Target, V-type ATP synthase subunit F from a Clostridiaceae bacterium: MAKVGVVGDLDSVIGFRALGMDVRAVRGGDEARDALTQLIKEGAAIIFLTEPLASSVQDIMDEVAEKMLPAVILIPSAGAATSIGRDRLRQSVRRATGMDILKQKLERSTETENE

Starting antibody Fv: VH: QVQLVQSGAEVKKPGSSVKVSCKASGYTFTYYSIHWVRQAPGQGLEWIGYIFALLDKIEYNQKFKDKATITADESTNTAYMELSSLRSEDTAVYYCARYSGRFDYWGQGTLVTVSS VL: DIQMTQSPSTLSASVGDRVTITCSASSSSNYLHWYQQKPGKAPKLLIYTASKLESGVPARFSGSGSGTEFTLTISSLQPDDFATYYCHQSYGNLYTFGQGTKVEVK

A model of the two together, with the target as the first chain:
């Protein structure tokens, strides 16, 4: 199974951990570069990156765009930790993967949490 | 505490070569490209090329592809640029700079003087 | 080939003046950066990605623009600001500097 990474601010990305994604919560551009380069070294197939961090890693994104893997895909940040913000992020990931893997895993996590 | 420290000034004869070093510290060397930029006396900045060790990538400005050879030694966190077949017009200050989406840290510059 | 053109090449100004420097690029990219250089020293980053202020840079420096046209503004020139300014743009794997703008005492 291909490794999927997610890099962004904590509020935007924390929920993806329950879905088996490699979540890297970061506070700014330097940490984003470290996380992105580590995921590349670890052989990630897809890496999602919140849009505010893109300017710090545009050189890496340009270089890997010439390669088959990884795919680095920009997603919006959630802003506030709200259901609307999480829905925006989920929809962006679904569009990029062609699958609603996030919804499927979130439904499983919600059922476990209610126990 | 990111630092880029370059080798000292060089005086060379036409036709010879020179190898300038750039030792990096304070960050993970392979995670950032190192670029070389020259500035001839009284002139502006000219981009030469870069090495990005993480991605095994070396790129050159076409103007310098037959003049400059860029390498790196990851074990010493050092980038190198060798200039071959030196001419008087190669006299310049040569800078290394770290790229993080912009050139955020620069070496102090290495003056290479080519005179007969 | 791809070029970046700064205007003006030289600018005479007094302390307190508002100074504007422009950069025109032949390629559209918002990865445009501004650097300050004083004689005998390496360039220093001021503004990155058109409008973001680098840490430790005074707020009198600002940048604007997008695509192919960009502006560096110094709202009130200080004695420390007499220097040469360069724009720099990346496009793909290519990196290009403008020719520079020297800001000198009137």
């Amino acid at each position: 199974m291909a490794k999927v990474g997610v890099v962004g601010d904590l509020d935007s990305v924390i929920g993806f951990r329950a879905l088996g994604m490699d979540v890297r919560a970061v506070r700014g551009g330097d940490e984003a570069r470290d996380a992105l380069t580590q995921l590349i070294k670890e052989g990630a197939a897809i890496i999602f990156l919140t849009e505010p961090l893109a300017s710090s890693v545009q050189d890496i994104m340009d270089e890997v765009a010439e390669k088959m893997l990884p795919a680095v895909i920009l997603i919006p940040s959630a802003g506030a930790a709200t259901s609307i913000g999480r829905d925006r992020l989920r929809q962006s990931v679904r569009r990029a993967t062609g699958m609603d893997i996030l919804k499927q895993k979130l439904e499983r996590s919600t059922e476990t949490e209610n126990e | 505490q990111v630092q880029l420290v370059q080798s000292g000034a060089e005086v060379k004869k036409p036709g010879s070569s020179v190898k300038v070093s750039c030792k990096a510290s304070g960050y993970t060397f392979t995670y950032y490209s190192i670029h070389w930029v020259r500035q001839a006396p009284g002139q502006g900045l000219e981009w030469i090329g870069y090495i990005f060790a993480l991605l095994d990538k070396i790129e050159y400005n076409q103007k310098f592809k037959d003049k400059a050879t860029i390498t790196a030694d990851e074990s010493t966190n050092t980038a190198y640029m060798e200039l071959s077949s030196l001419r008087s017009e190669d006299t310049a200050v040569y800078y290394c700079a770290r790229y993080s989406g912009r050139f955020d840290y620069w070496g102090q510059g290495t003056l290479v003087t080519v005179s007969s | 080939d791809i070029q970046m053109t700064q205007s003006p090449s030289t600018l005479s100004a007094s302390v307190g003046d508002r100074v504007t420097i422009t950069c025109s690029a032949s390629s559209s990219s918002n990865y445009l950066h501004w650097y300050q250089q004083k004689p005998g020293k390496a360039p220093k980053l001021l503004i990155y990605t058109a409008s973001k202020l680098e840490s430790g840079v005074p707020a009198r420096f600002s940048g604007s623009g997008s695509g192919t046209e960009f502006t560096l503004t110094i709202s009130s020139l200080q004695p420390d600001d007499f220097a040469t300014y360069y724009c720099h743009q990346s496009y793909g794997n290519l990196y290009t500097f403008g020719q520079g703008t020297k800001v000198e005492v009137k």

The site is mostly helical. One stretch of the target presents Arg33, Asp34, Thr37 and Lys41, while another runs from Ser55 to Lys67, with hydrophobic Ile60 and Val64 among the acidic Asp59, Asp62, Glu63 and Glu66. Numbering is sequential along each chain. Antibody residues are marked heavy-chain or light-chain, and unmarked residues belong to the target. Every structure and change in binding described here is predicted, not measured.

## Variant 1

Q: Heavy-chain Phe52 rests against Ile60, heavy-chain Leu54 against Thr37 and Lys41, and light-chain Ser90 hydrogen-bonds to Gln58. What do heavy-chain F52H and L54R with light-chain S90D do?

A: They are predicted to diminish binding sharply relative to the start, and the model cannot place the antibody reliably. Making two hydrophobic contacts polar may be responsible, but the changes cannot be separated.

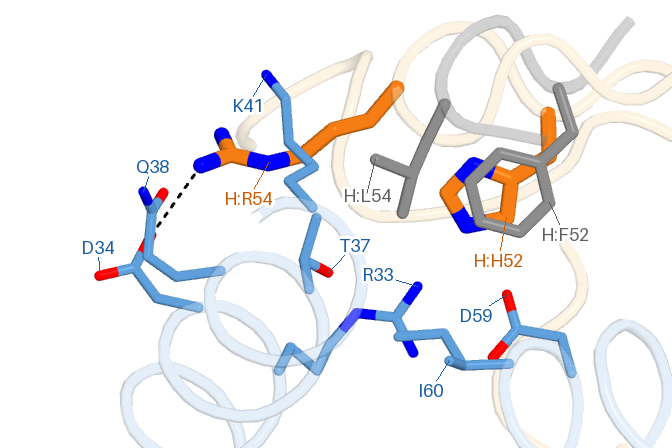
Heavy-chain L54R and F52H near Thr37, Lys41 and Ile60, with old side chains gray, new ones orange and target residues blue. These views use one predicted model apiece and draw its polar contacts as dashes; the discussion ignores those that don't recur across predictions.

## Variant 2

Q: What if light-chain S90R alone replaces the serine that bonds to Gln58?

A: Predicted affinity stays about level with the start. The arginine lies against Asp59 and forms a salt bridge with Asp62, and light-chain Tyr31 gains a hydrogen bond to Gln58. Losses may offset this, including hydrogen bonds from heavy-chain Tyr99 to Gln58 and light-chain Lys52 to Ser55. The start is retained.

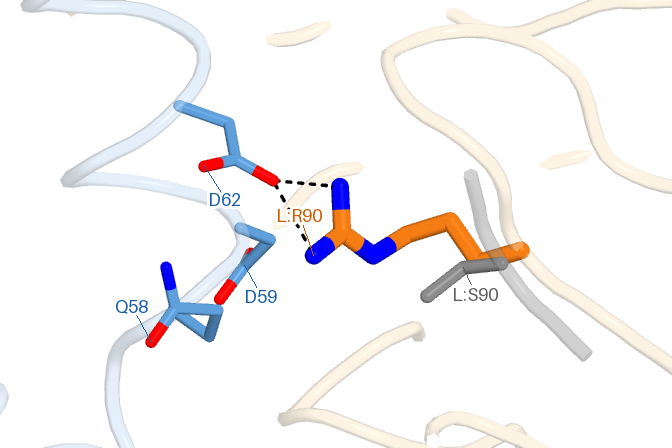
Light-chain S90R beside Gln58, Asp59 and Asp62.

## Variant 3

Q: Heavy-chain Tyr32 contacts Arg33, heavy-chain Phe52 contacts Ile60, and heavy-chain Gly101 grazes the surface around Ser55 and Asp59. How do heavy-chain Y32M, F52L and G101R fare?

A: This variant is far less likely to bind than the start, by the model. Its placement is uncertain, so contacts offer no explanation. Losing two aromatic rings or crowding the glycine's space could each contribute.

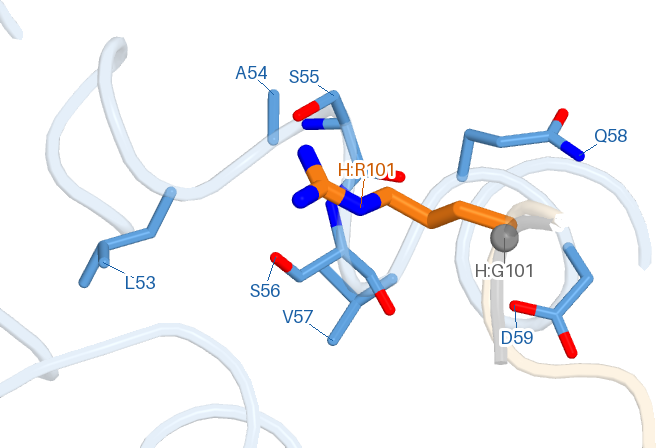
Heavy-chain G101R, overlaid on the earlier design's pose, near Ser55, Ser56, Gln58 and Asp59.

## Variant 4

Q: What happens when heavy-chain Y32W enlarges the ring lying against Arg33?

A: The change is expected to reduce affinity compared with the start. No dependable arrangement of the complex emerges, so a poor fit for the bulkier indole is only a guess.

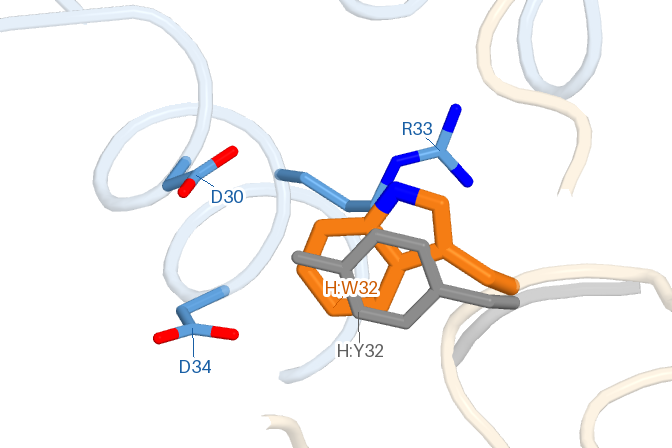
Heavy-chain Y32W with Asp30, Arg33 and Asp34.

## Variant 5

Q: Heavy-chain Tyr99 hydrogen-bonds to Gln58 and leans on Asp59. What follows from heavy-chain Y99D?

A: Predicted binding is essentially unchanged, and the start remains the best design so far. The aspartate still touches Asp59, but loses the hydrogen bond and brings two negative charges together. The contacts do not explain why this is tolerated.

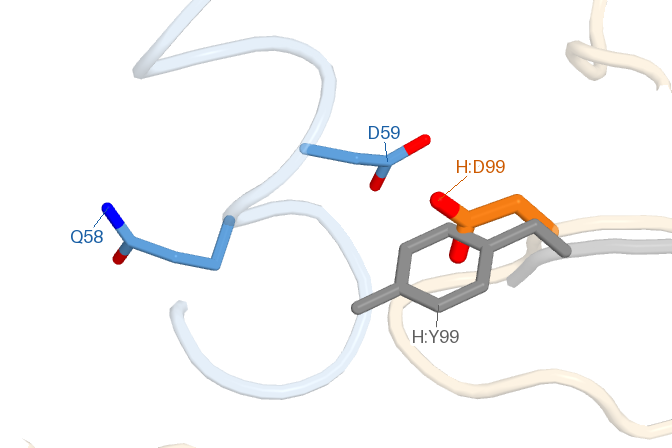
Heavy-chain Y99D beside Gln58 and Asp59.

## Variant 6

Q: Heavy-chain Gly101 only brushes Arg33, Ser55, Ser56, Gln58 and Asp59. What does adding a ring through heavy-chain G101Y do?

A: It is predicted to diminish binding relative to the start. The tyrosine meets Ser55, but light-chain Thr49 and Lys52 lose their contacts with that serine, and heavy-chain Tyr99 loses its bond to Gln58. The ring seems to displace more than it supplies.

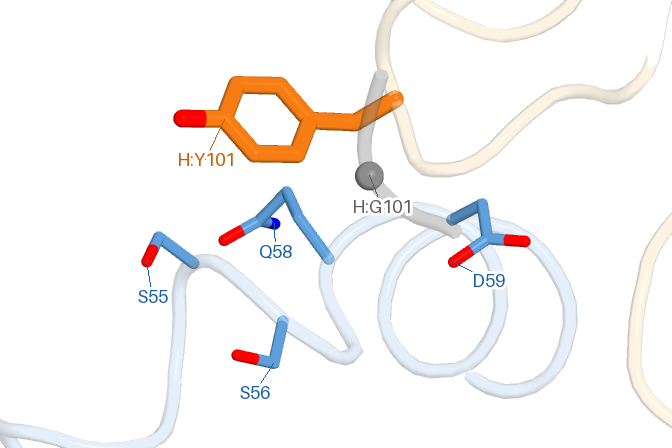
Heavy-chain G101Y among Ser55, Ser56, Gln58 and Asp59.

## Variant 7

Q: Heavy-chain Phe52 touches Ile60, heavy-chain Leu55 touches Glu63, and light-chain Tyr31 covers Ser55 and Gln58. What about heavy-chain F52Y and L55S with light-chain Y31N?

A: Together they are expected to reduce affinity far below that of the start, and the bound geometry is unclear. All three replacements are more polar and two are smaller, so lost packing is a plausible cause.

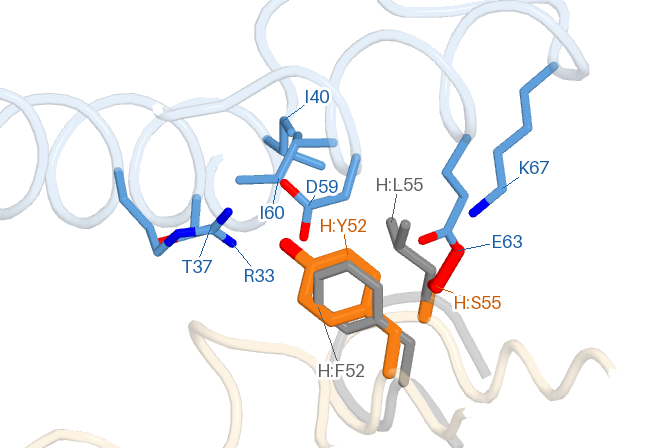
Heavy-chain F52Y and L55S near Ile60, Glu63 and Lys67.

## Variant 8

Q: Heavy-chain Phe52 sits on Ile60, light-chain Gly92 skims Asp62, and light-chain Asn93 hydrogen-bonds to Glu66. How does heavy-chain F52D combine with light-chain G92R and N93Y?

A: By the model, the variant is much less likely to bind than the start, and it has no trustworthy placement. An aspartate facing hydrophobic Ile60 amid acidic residues may be costly, though the light-chain changes could also matter.

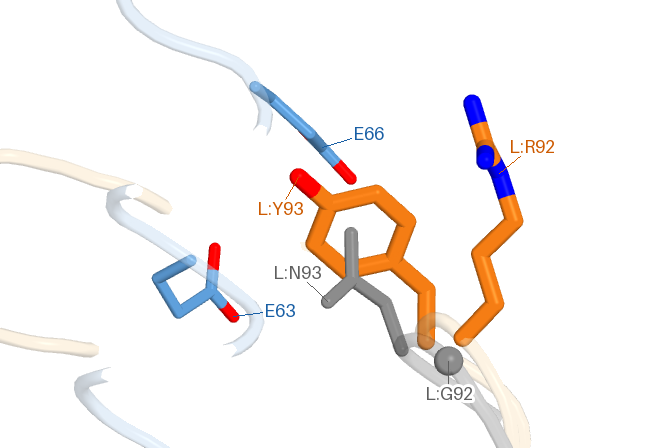
Light-chain G92R and N93Y, overlaid on the earlier design's pose, near Glu63 and Glu66.

## Variant 9

Q: Heavy-chain Leu55, in CDR-H2, lies against Glu63. What is the effect of heavy-chain L55F?

A: It is predicted to boost binding greatly, making this the best design so far. The phenylalanine reaches Ile60, Val64 and Lys67 as well as Glu63. Nearby, heavy-chain Phe52 gains contact with Asp59, and heavy-chain Lys57 settles against Glu63.

The broad ring probably covers the helix's hydrophobic patch more fully than leucine does. That apparently outweighs the loss of light-chain hydrogen bonds to Ser55, Gln58 and Glu66.

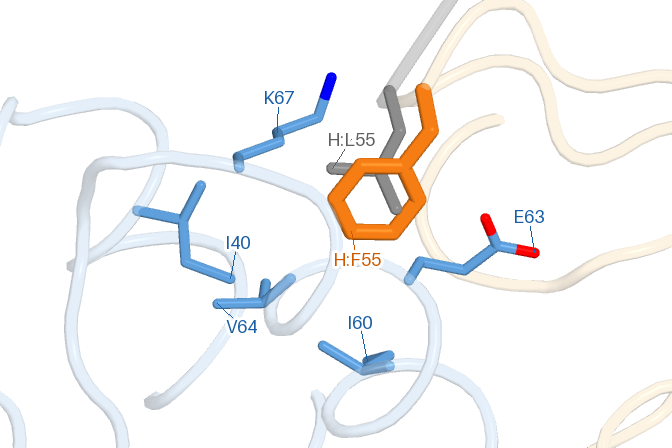
Heavy-chain L55F with Ile60, Glu63, Val64 and Lys67.

## Variant 10

Q: Heavy-chain Tyr31 makes a backbone hydrogen bond to Arg33 and touches Asp34, Thr37, Gln38 and Lys41. With heavy-chain L55F in place, what does heavy-chain Y31R do?

A: Expected affinity is about the same, and the change is not kept. Arginine preserves the backbone bond, forms a salt bridge with Asp34 and hydrogen-bonds to Thr37, but leaves Gln38 and Lys41. The polar gains seem to balance the lost packing.

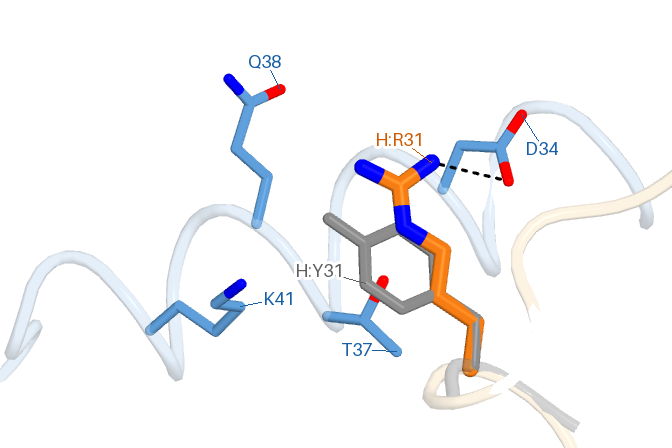
Heavy-chain Y31R beside Asp34, Thr37, Gln38 and Lys41.

## Variant 11

Q: Heavy-chain Tyr32 rests on Arg33, heavy-chain Leu54 meets Thr37 and Lys41, and light-chain Ser90 now hardly reaches Gln58. What comes of heavy-chain Y32E and L54F with light-chain S90R?

A: The set is expected to enhance affinity, and joins heavy-chain L55F in the best design so far. Heavy-chain Glu32 forms a salt bridge with Arg33, despite lying near Asp34. Heavy-chain Phe54 extends its packing to Ile40, and light-chain Arg90 lies along Asp59 and pairs with Asp62. Elsewhere, heavy-chain Arg102 gains a salt bridge to Asp30, while heavy-chain Tyr31 loses its backbone bond.

Matched charges and wider hydrophobic coverage may both help. No single change can be credited, and light-chain S90R alone made little difference in the starting design.

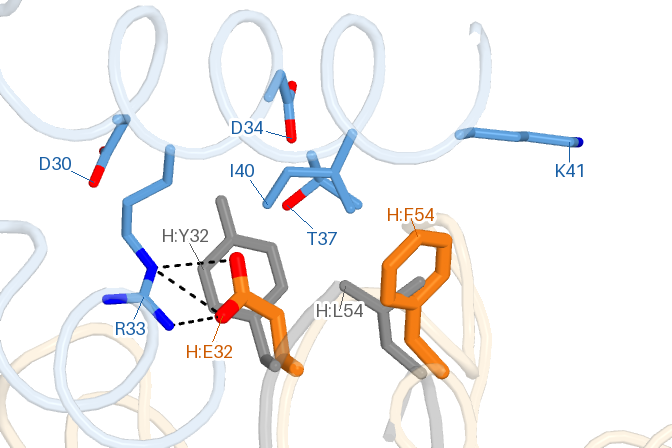
Heavy-chain L54F and Y32E near Arg33, Asp34, Thr37, Ile40 and Lys41.

## Variant 12

Q: Heavy-chain Tyr31 now touches Thr37, heavy-chain Tyr99 touches Asp59, and light-chain Lys52 grazes Ser55. How do heavy-chain Y31I and Y99D with light-chain K52N compare with the best design so far?

A: They are predicted to diminish binding greatly. Heavy-chain Ile31 restores the backbone bond to Arg33, but heavy-chain Asp99 sits near the like-charged Asp59, and light-chain Asn52 makes no lasting contact. The salt bridge from heavy-chain Arg102 to Asp30 also disappears. Repulsion may contribute, although heavy-chain Y99D alone was tolerated in the start.

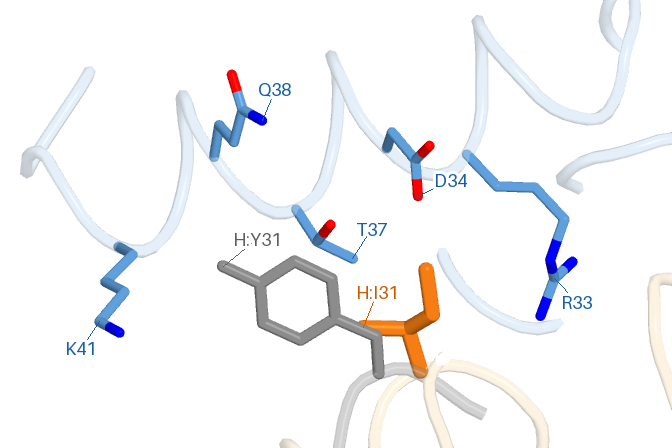
Heavy-chain Y31I with Arg33, Asp34 and Thr37.

## Variant 13

Q: Light-chain Arg90 lies against Asp59 and Asp62, forming a salt bridge with the latter. What does light-chain R90K do?

A: The variant is about as likely to bind, by the model, so arginine stays. Lysine keeps the salt bridge and the Asp59 contact, which suggests that either long, positive side chain suits this spot.

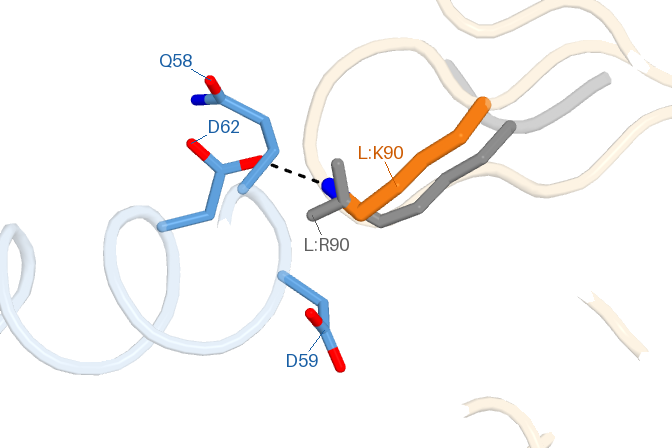
Light-chain R90K beside Gln58, Asp59 and Asp62.

## Variant 14

Q: Heavy-chain Glu32 pairs with Arg33, heavy-chain Phe52 contacts Ile60 and Glu63, and heavy-chain Arg102 pairs with Asp30. What results from heavy-chain E32L, F52R and R102T?

A: These changes are expected to reduce affinity steeply from the best design so far. Both salt bridges vanish, although heavy-chain Leu32 still touches Arg33. Heavy-chain Arg52 makes new bridges to Asp59 and Glu63, but leaves Ile60 and approaches the positive Arg33. The new charge pairs apparently cannot repay the combined losses.

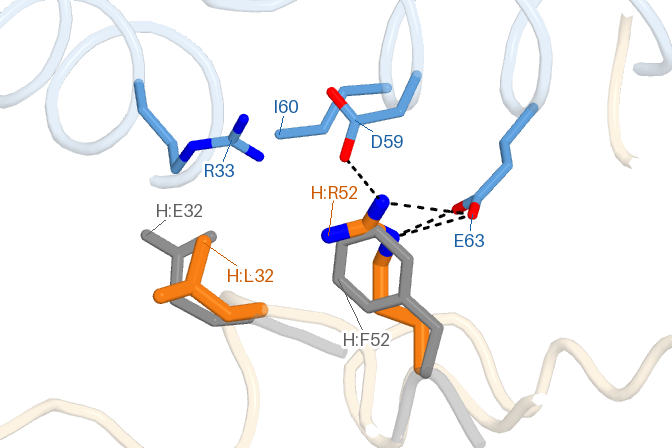
Heavy-chain F52R and E32L near Arg33, Asp59, Ile60 and Glu63.

## Variant 15

Q: Heavy-chain Tyr99, in CDR-H3, leans on Asp59. How does heavy-chain Y99E fare alone?

A: By the model, it is far less likely to bind than the best design so far. Glutamate keeps the contact but puts a negative charge beside Asp59, and hydrogen bonds gained elsewhere do not appear to compensate. Since aspartate was tolerated in the start, charge alone is an incomplete explanation. The longer side chain or the altered surrounding interface may matter.

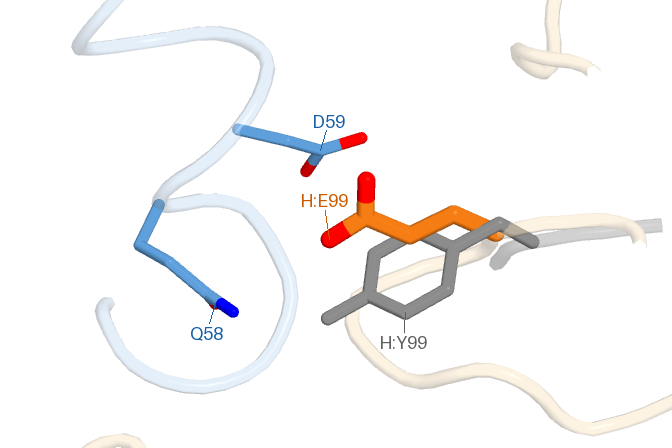
Heavy-chain Y99E beside Gln58 and Asp59.

## Variant 16

Q: Heavy-chain Phe54 covers Thr37, Ile40 and Lys41. What happens when heavy-chain F54Y adds a hydroxyl?

A: The change is predicted to diminish binding and is not kept. Tyrosine still meets Ile40 and Lys41 but loses Thr37. Accommodating the polar hydroxyl may shift the ring out of a closer fit.

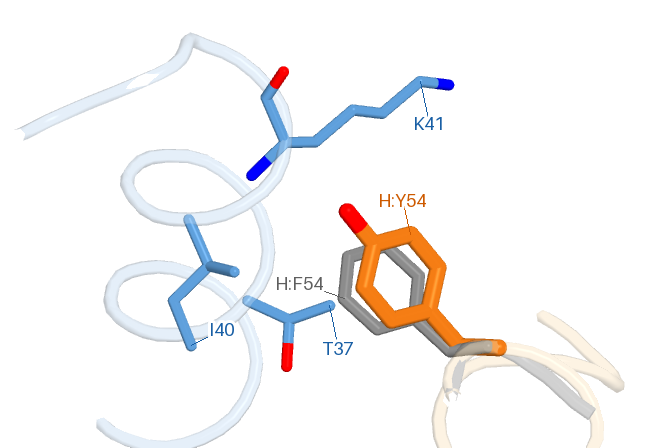
Heavy-chain F54Y with Thr37, Ile40 and Lys41.

## What the predictions favor

The best design overall is variant 11, which carries heavy-chain Y32E, L54F and L55F with light-chain S90R. It is predicted to bind far better than the start, with a confidently modelled interface.

Its sequence: VH: QVQLVQSGAEVKKPGSSVKVSCKASGYTFTYESIHWVRQAPGQGLEWIGYIFAFFDKIEYNQKFKDKATITADESTNTAYMELSSLRSEDTAVYYCARYSGRFDYWGQGTLVTVSS VL: DIQMTQSPSTLSASVGDRVTITCSASSSSNYLHWYQQKPGKAPKLLIYTASKLESGVPARFSGSGSGTEFTLTISSLQPDDFATYYCHQRYGNLYTFGQGTKVEVK

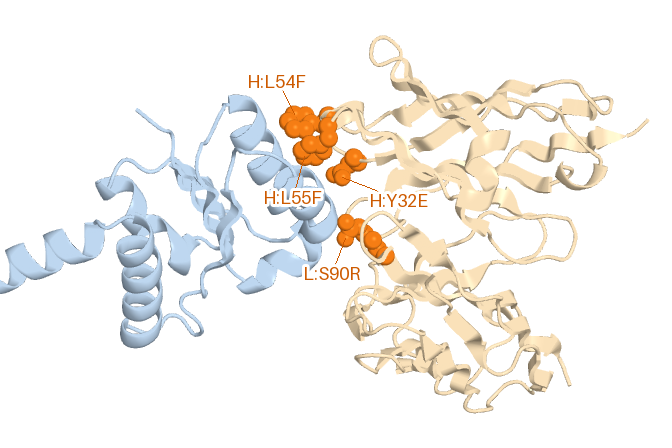
The final complex, with the target pale blue, the antibody pale orange and side chains that differ from the start as orange spheres.

Above all, the predictions favor nonpolar aromatic rings in CDR-H2. Heavy-chain Phe55, over Ile60, Glu63 and Val64, has the clearest support because its gain appears in isolation. Heavy-chain Phe54 covers Thr37, Ile40 and Lys41, and is preferred to tyrosine. Heavy-chain Phe52 also meets Ile60, and every variant replacing it fares far worse, though always alongside other changes.

Around these rings, the favored design matches charges: heavy-chain Glu32 with Arg33, heavy-chain Lys57 with Glu63, heavy-chain Arg102 with Asp30, and arginine or lysine at light-chain position 90 with Asp62. Tyrosines complete the interface, with heavy-chain Tyr50 bonding to Glu63, heavy-chain Tyr99 resting on Asp59 and light-chain Tyr31 bonding to Gln58.

The predictions argue against tryptophan at heavy-chain position 32, bulk at heavy-chain position 101 and, in the final interface, an acid at heavy-chain position 99. They also give little reason to add a salt bridge at the expense of existing packing.